The starting design is a 91-residue helical minibinder that lies against its target, a copper-binding protein from Pseudomonadota, using its first two helices and the loop between them. All structures and binding changes described here are computed by a predictive model, not measured.

Target sequence: MKKILWLGLIGFLSMGLTGASVAQEPPVSATGVVQQVKPEQQKVKIDHDPIPALGWPAMSMYFRVKDKTVLEGVSPGDKVRFEMKKDAKGLAITRIEKAAK

Starting design: PSVLETYRLFLENVKNLPPDEGPSPKDVKAFRKSLIKSARDTGMPKEEARELLRMAKEMHKYMKNNFKNATDKEYREVFDARDKDIEELEQ

Modelled complex:
Amino acid sequence: MKKILWLGLIGFLSMGLTGASVAQEPPVSATGVVQQVKPEQQKVKIDHDPIPALGWPAMSMYFRVKDKTVLEGVSPGDKVRFEMKKDAKGLAITRIEKAAK
Amino acid sequence: PSVLETYRLFLENVKNLPPDEGPSPKDVKAFRKSLIKSARDTGMPKEEARELLRMAKEMHKYMKNNFKNATDKEYREVFDARDKDIEELEQ
């Protein structure tokens, strides 16, 4: 049994499994219905479902998008799945997909 | 994220919005009610409850001064009631 390797492996795995959530934030996924699209302002208003990862209830909010290409093909009334990441200005949507009907 | 960080993220989002794009008082009420419940369920420390109260008052002042999508009365009704809930966490 390689105790030195085991201690190093546990240390790396523990940091990767327990601490990495703080240091390596996964994207926040959410769903909702698009209400308004403002591509020139890089914003979209979504009636989003509850977002448990943020502790947010269902709300109608404007979200900033990473860039306006995220909004290509997105229209009011679309049911969507979207991902968000935190940057220096707060949350930004990085990806939007229309949900299957 | 912690209850406090969730509130910070919401406040940061709100501060980037123009006057006609603010969240509705109804949605703010629902959001704060959910956060206060989470704070109670997790046993938020008094120091964190004080910071949550400070942020709640900052949000109220910002929304009252910067948004035009609801009346001053509607904002006051939402914030005054919910600030009392946060103050109770501090006690």
């Amino acid at each position: 049994m390689k105790k030195i390797l085991w201690l190093g492996l546990i240390g790396f795995l523990s940091m990767g499994l327990t601490g990495a959530s703080v240091a390596q934030e996964p994207p926040v996924s959410a769903t909702g219905v698009v209400q308004q699209v403002k591509p020139e302002q890089q914003k979209v208003k979504i009636d989003h479902d509850p977002i448990p990862a943020l502790g947010w209830p269902a709300m109608s909010m404007y979200f900033r998008v990473k860039d306006k290409t995220v909004l290509e093909g997105v229209s009011p009334g679309d049911k969507v799945r979207f991902e968000m990441k935190k940057d220096a200005k707060g949350l930004a949507i990085t990806r939007i997909e229309k949900a299957a009907k | 994220p912690s209850v406090l960080e969730t509130y910070r993220l919401f406040l940061e989002n709100v501060k980037n919005l123009p006057p006609d794009e603010g969240p509705s008082p109804k949605d703010v009420k629902a959001f704060r009610k959910s956060l206060i419940k989470s704070a109670r369920d997790t046993g938020m420390p008094k120091e964190e409850a004080r910071e949550l109260l400070r942020m709640a008052k900052e949000m109220h002042k910002y929304m009252k001064n910067n948004f035009k999508n609801a009346t001053d009365k509607e904002y006051r009704e939402v914030f005054d009631a919910r600030d009392k809930d946060i103050e109770e966490l501090e006690q």

On the binder's first helix, Phe10 rests against target Trp56, Met59 and Met61, while Glu5 pairs with target Lys86. In the loop, Glu21 forms salt bridges with target Lys38 and Lys43. On the second helix, Phe31 meets target Trp56, Pro57 and Met59. Each mutant is built on and compared with the reference, the best design so far. Residues belong to the binder unless marked as the target's.

## Mutant 1

Changing proline 1 to alanine and phenylalanine 10 to threonine brings a predicted decline in binding. Pro1 had covered target Ala53 and Leu54, and Phe10 the tryptophan and methionines. The mutant cannot be placed reliably, so its contacts are unknown, though lost nonpolar surface is a plausible cause.

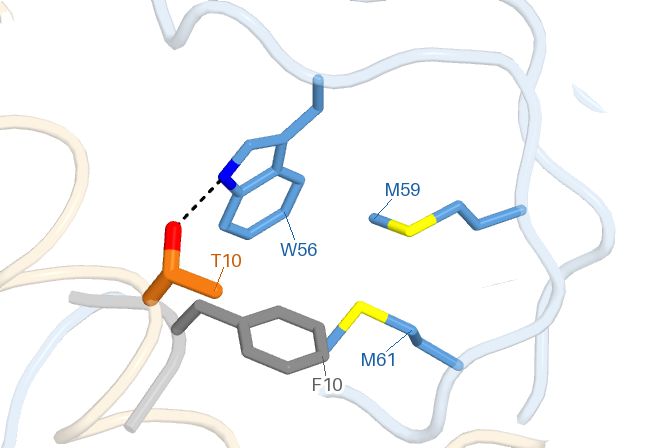
Phenylalanine 10 to threonine near target Trp56, Met59 and Met61, with the old side chain gray, the new one orange and target residues blue. Here and below, any dashes link polar atoms that lie close in one sampled model; a bond that most other predictions lack is treated as absent in the text.

## Mutant 2

The binder is altered by arginine 8 to leucine, and its modelled grip stays about the same. Arg8 has no stable partner, and leucine only grazes target Leu9. The Glu5 salt bridge disappears, apparently at little cost.

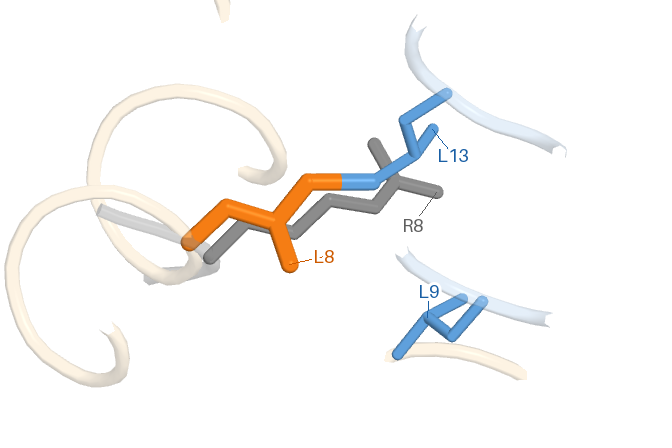
Arginine 8 to leucine near target Leu9 and Leu13, with the old binder superposed on the new pose.

## Mutant 3

Proline 18 to glycine gives a large gain in predicted affinity. Both loop residues merely brush target Lys43, and Asn13 loses its contact with target Met61, so the contacts do not explain the gain. Glycine may let the loop settle in a way that rigid proline prevents. This mutant becomes the reference.

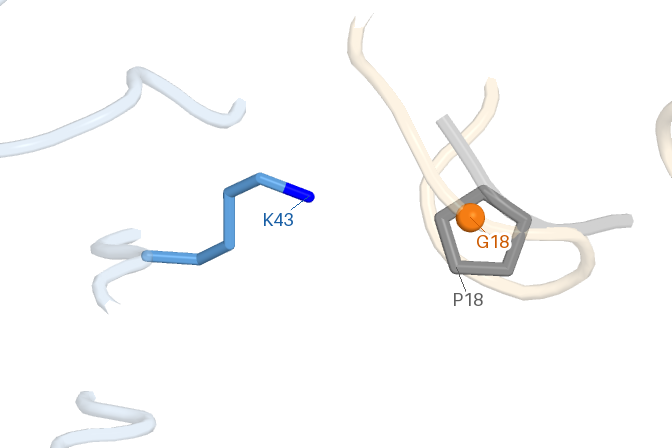
Proline 18 to glycine near target Lys43.

## Mutant 4

With glutamate 21 to aspartate applied, predicted binding is reduced. Aspartate keeps both salt bridges and the contact with target Tyr62, but no longer lies along target Lys38. Glutamate's extra methylene therefore seems to matter even when charge is preserved.

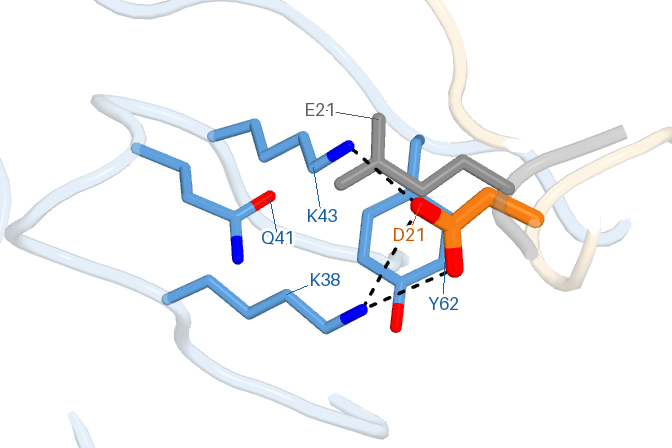
Glutamate 21 to aspartate among target Lys38, Lys43 and Tyr62.

## Mutant 5

For leucine 9 to phenylalanine with aspartate 20 to glycine, computed binding is much lower. The ring on helix 1 extends leucine's contact with target Lys86 to target Leu54, Trp56 and Leu91, while loop position 20 remains peripheral. However, Phe10 loses target Met61, and Asn13 trades its hydrogen bond to the backbone of target Tyr62 for one to target Leu91. The added bulk may displace the helix.

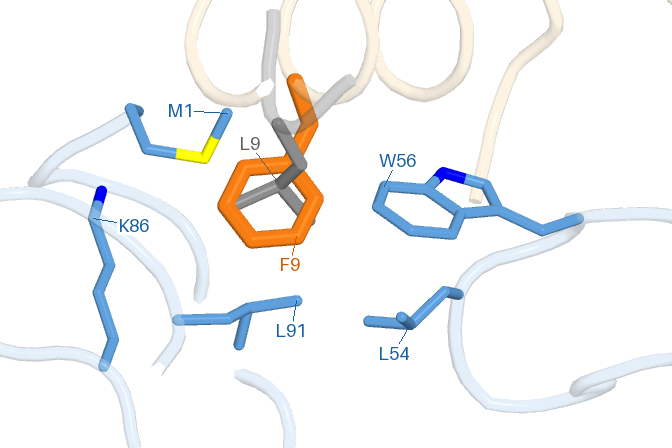
Leucine 9 to phenylalanine among target Leu54, Trp56, Lys86 and Leu91.

## Mutant 6

Given asparagine 13 to serine and aspartate 27 to glycine, the mutant is expected to fall short of the reference. Asn13 on helix 1 and Asp27 on helix 2 had hydrogen-bonded to the backbone of target Tyr62 and Ser60, respectively. Serine is probably too short to reach, and glycine has no side chain to offer.

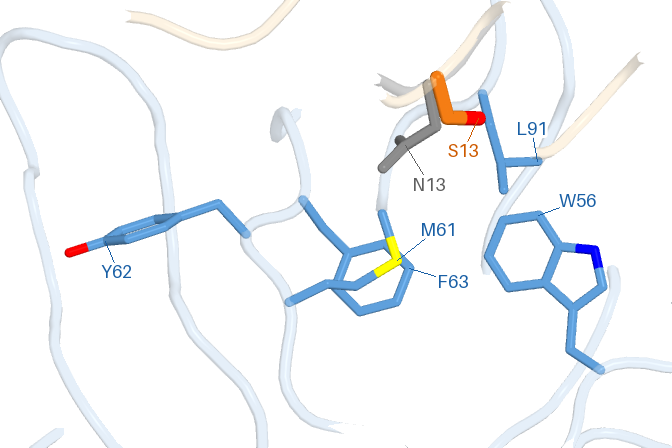
Asparagine 13 to serine near target Trp56, Met61 and Tyr62.

## Mutant 7

Introducing phenylalanine 10 to tryptophan and leucine 17 to isoleucine lowers predicted binding. Tryptophan keeps all three partners of Phe10, and isoleucine stays against target Tyr62 in the loop. Glu21 loses both salt bridges, however, which a new one from Asp20 to target Lys43 may not offset.

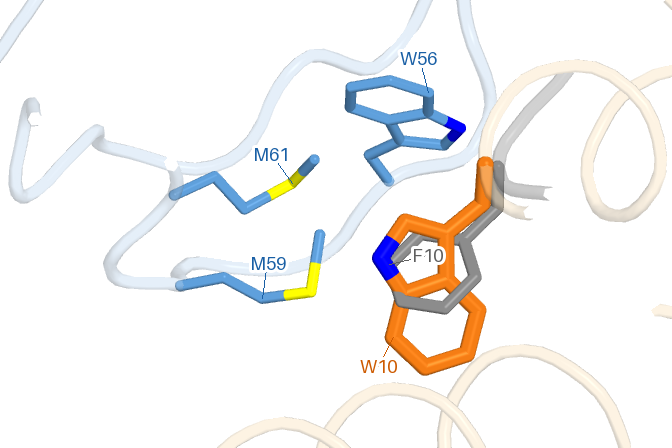
Phenylalanine 10 to tryptophan against target Trp56, Met59 and Met61.

## Mutant 8

The replacements phenylalanine 10 to valine and glutamate 21 to tyrosine greatly loosen the modelled grip. Valine reaches only target Trp56. Tyrosine lies across target Lys43, Tyr62, Phe63 and Arg64 but cannot form salt bridges, and the binder shifts position. Either loss could be responsible.

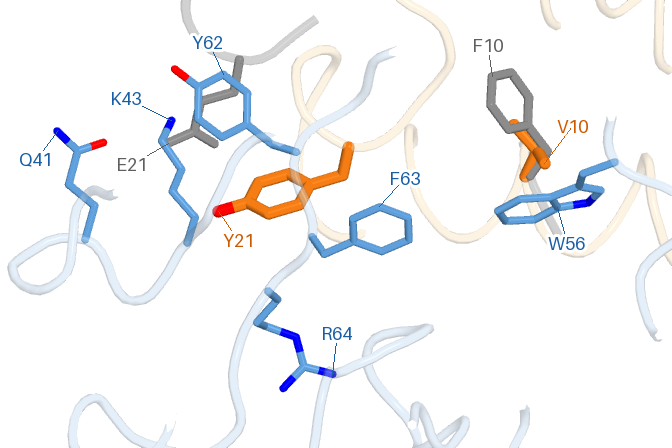
Glutamate 21 to tyrosine and phenylalanine 10 to valine near target Lys43, Trp56 and Tyr62, with the old binder superposed on the new pose.

## Mutant 9

Phenylalanine 10 to proline with proline 23 to methionine shows a large loss in predicted affinity. Pro10 retains target Trp56 but neither methionine, and Met23 in the loop only skims the surface. Proline may also distort helix 1, consistent with Pro1 losing target Ala53 and Leu54.

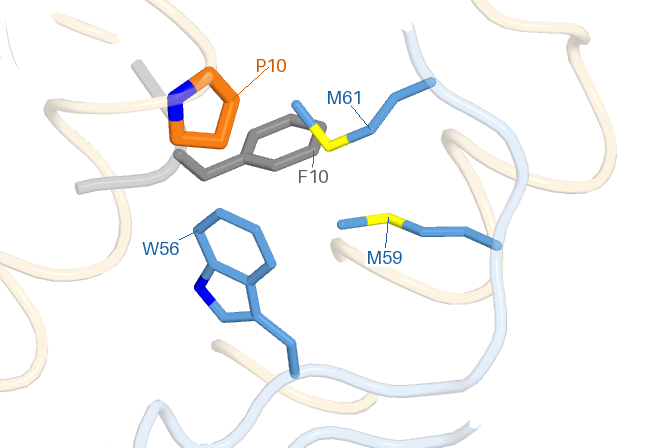
Phenylalanine 10 to proline near target Trp56, Met59 and Met61.

## Mutant 10

With asparagine 16 to glutamine and alanine 70 to tryptophan, predicted binding is roughly maintained. At the end of helix 1, the longer amide exchanges a hydrogen bond to the backbone of target Lys89 for bonds to target Arg64 and Leu91, with no evident benefit. Loop position 70 has no lasting target contact in either form.

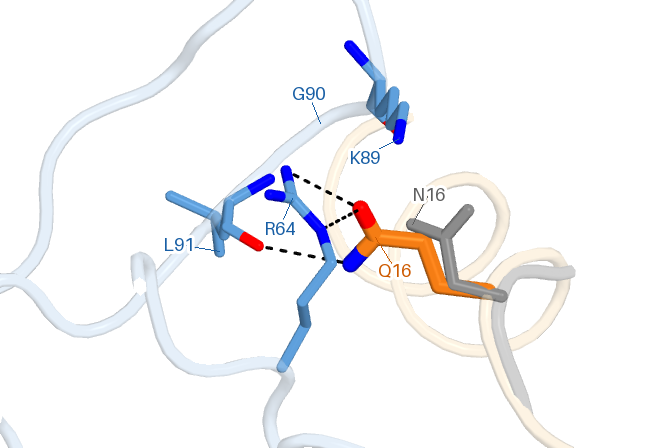
Asparagine 16 to glutamine near target Arg64, Lys89, Gly90 and Leu91.

## Mutant 11

For glutamate 12 to isoleucine with proline 23 to tyrosine, modelled binding is lower. Position 12 on helix 1 stays at the fringe of the interface. Tyr23 presses against target Met61, which proline only brushed, while Phe10 loses that contact. The two rings may compete for one methionine.

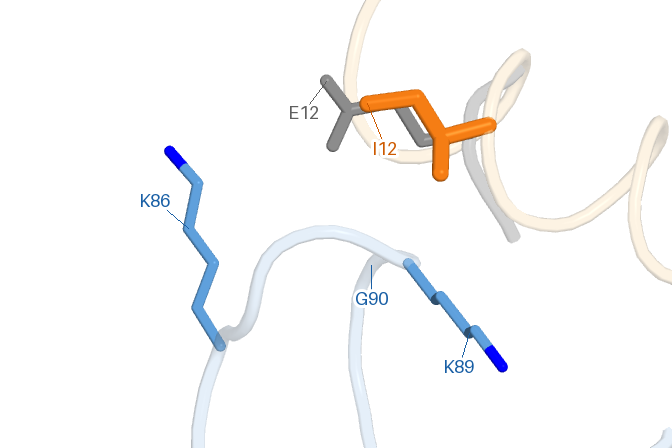
Glutamate 12 to isoleucine near target Lys86, Lys89 and Gly90.

## Mutant 12

Given glutamate 12 to leucine and asparagine 16 to glutamine, the mutant is expected to roughly equal the reference. Leucine remains marginal, and glutamine leans on target Arg64 and Lys89. Asn13 moves its hydrogen bond from target Tyr62 to Leu91, so that switch need not be costly in itself.

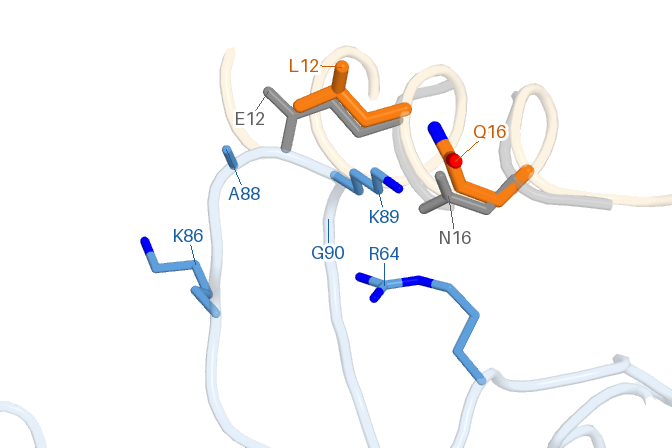
Asparagine 16 to glutamine and glutamate 12 to leucine near target Arg64, Lys89 and Gly90.

## Mutant 13

Introducing tyrosine 7 to phenylalanine and glutamate 90 to isoleucine improves predicted binding. Neither position, on helices 1 and 4 respectively, engages the target consistently before or after, so the contacts offer no explanation. The more hydrophobic side chains might steady the binder's own fold. Both are carried into the new reference.

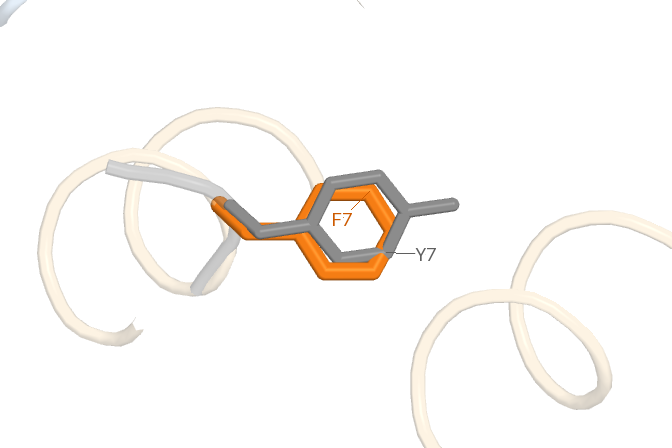
Tyrosine 7 to phenylalanine, with no target residue close enough to be drawn.

## Mutant 14

The binder is altered by serine 34 to alanine and arginine 82 to phenylalanine, and its modelled grip tightens. Alanine keeps serine's contact with target Pro57 and may suit both that nonpolar ring and helix 2 better. Position 82 on helix 4 has no regular target partner. Elsewhere, Glu12 settles against target Gly90 and Asp27 against target Ser60. The pair is kept in the reference, though their separate contributions are unknown.

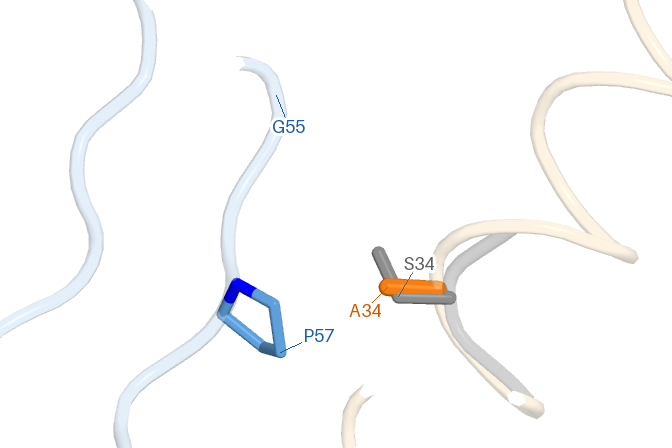
Serine 34 to alanine beside target Gly55 and Pro57.

## Mutant 15

Phenylalanine 10 to isoleucine with glutamate 21 to isoleucine gives a steep loss in computed affinity. Ile10 still reaches all three partners of Phe10. Ile21 touches target Lys43 and Tyr62 but forfeits both salt bridges, which makes the lost charge a likely contributor.

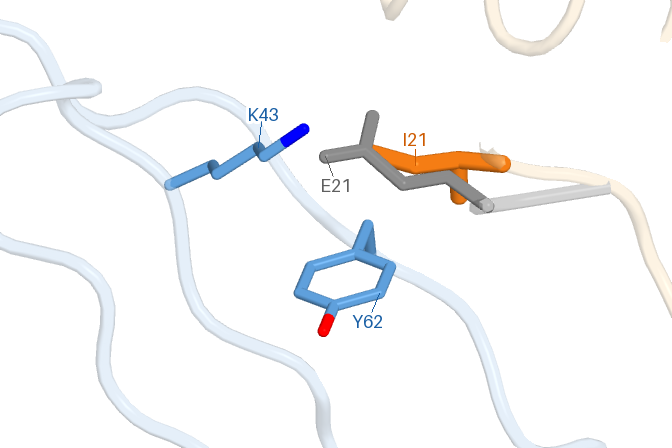
Glutamate 21 to isoleucine near target Lys43 and Tyr62, with the old binder superposed on the new pose.

## Mutant 16

With leucine 9 to phenylalanine and leucine 17 to phenylalanine, predicted binding is reduced. Phe9 adds contacts with target Leu54 and Trp56, and Phe17 exchanges target Lys43 for Met61. Meanwhile, the salt bridge from Asp20 and the close packing of Glu21, both with target Lys38, are lost. The larger rings may unseat the loop.

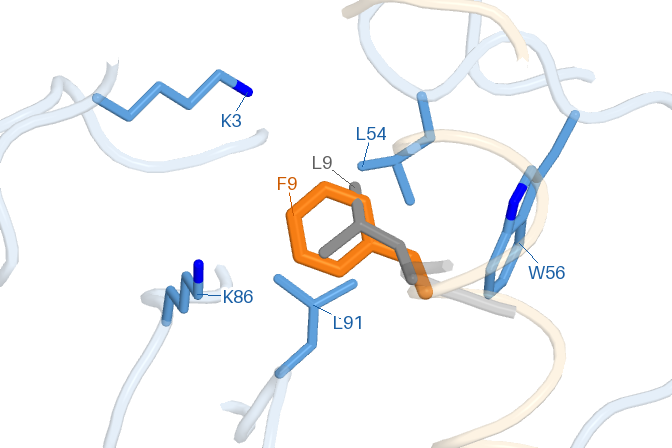
Leucine 9 to phenylalanine among target Leu54, Trp56, Lys86 and Leu91.

## Mutant 17

For alanine 30 to isoleucine, predicted binding is essentially steady. The larger side chain on helix 2 turns a glancing contact with target Pro57 into a firm one, but extra coverage at this edge appears to add little.

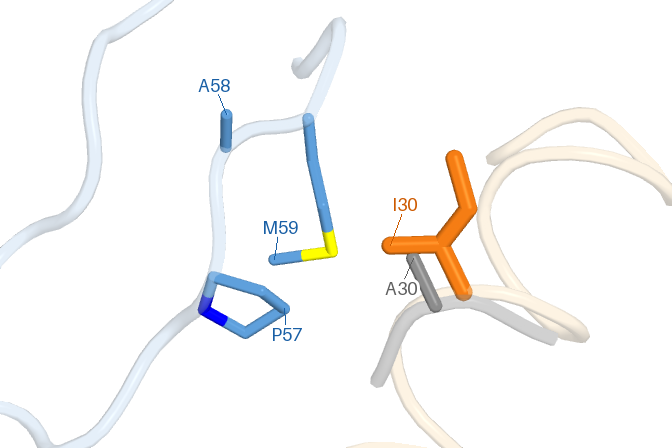
Alanine 30 to isoleucine near target Pro57, Ala58 and Met59.

## Mutant 18

Given glutamate 21 to histidine and alanine 34 to glutamine, the mutant is expected to fall far short of the reference. Glutamine keeps target Pro57 and adds a hydrogen bond to the backbone of target Gly55. Histidine touches target Lys43 and Tyr62 without forming salt bridges, and Asp20 loses its own to target Lys38. The lost ion pairs probably outweigh the new bond.

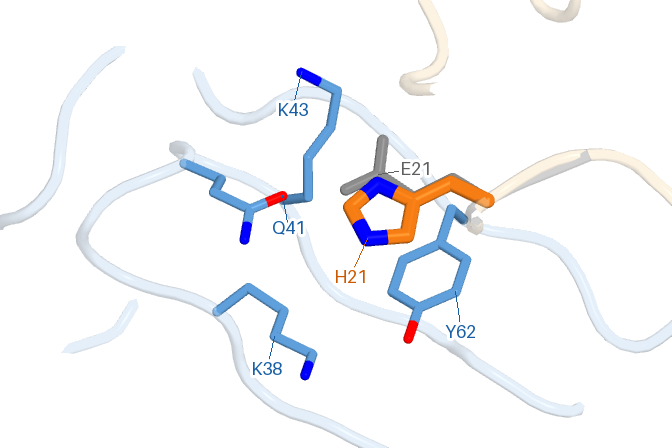
Glutamate 21 to histidine near target Lys38, Lys43 and Tyr62, with the old binder superposed on the new pose.

## Final design and target preferences

The best design is mutant 14, which has a confidently modelled interface and is predicted to bind far better than the start. It carries tyrosine 7 to phenylalanine, proline 18 to glycine, serine 34 to alanine, arginine 82 to phenylalanine and glutamate 90 to isoleucine.

Final design: PSVLETFRLFLENVKNLGPDEGPSPKDVKAFRKALIKSARDTGMPKEEARELLRMAKEMHKYMKNNFKNATDKEYREVFDAFDKDIEELIQ

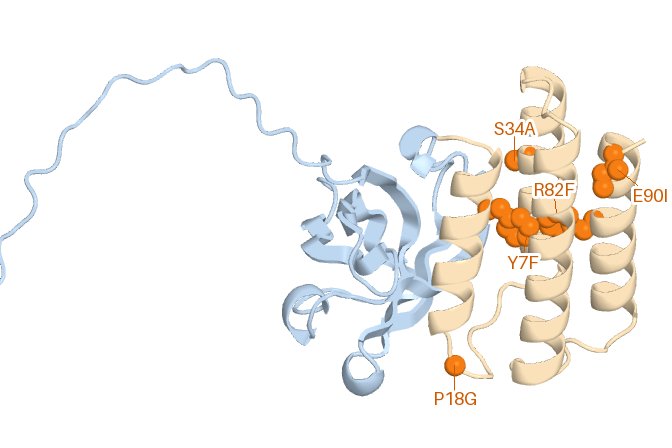
The final complex, with the target pale blue, the binder pale orange and side chains that differ from the start as orange spheres.

The predictions favor a binder that covers target Trp56, Met59 and Met61 with aromatic side chains, here Phe10 and Phe31. Every mutant that replaces Phe10 fares worse, although each also carries a second replacement. Target Lys38 and Lys43 call for an acid at position 21, with glutamate preferred to aspartate, and glycine is favored over proline at position 18 in the same loop. Asn13 and Asp27 supply hydrogen bonds to the target's backbone, and a small alanine at position 34 fits against target Pro57.

The predictions argue against removing the charge at position 21, shortening positions 13 and 27 together, or placing proline within helix 1. Bulky rings at positions 9, 17 and 23 appear only in paired replacements with weaker predicted binding, where their new contacts come with the loss of existing ones.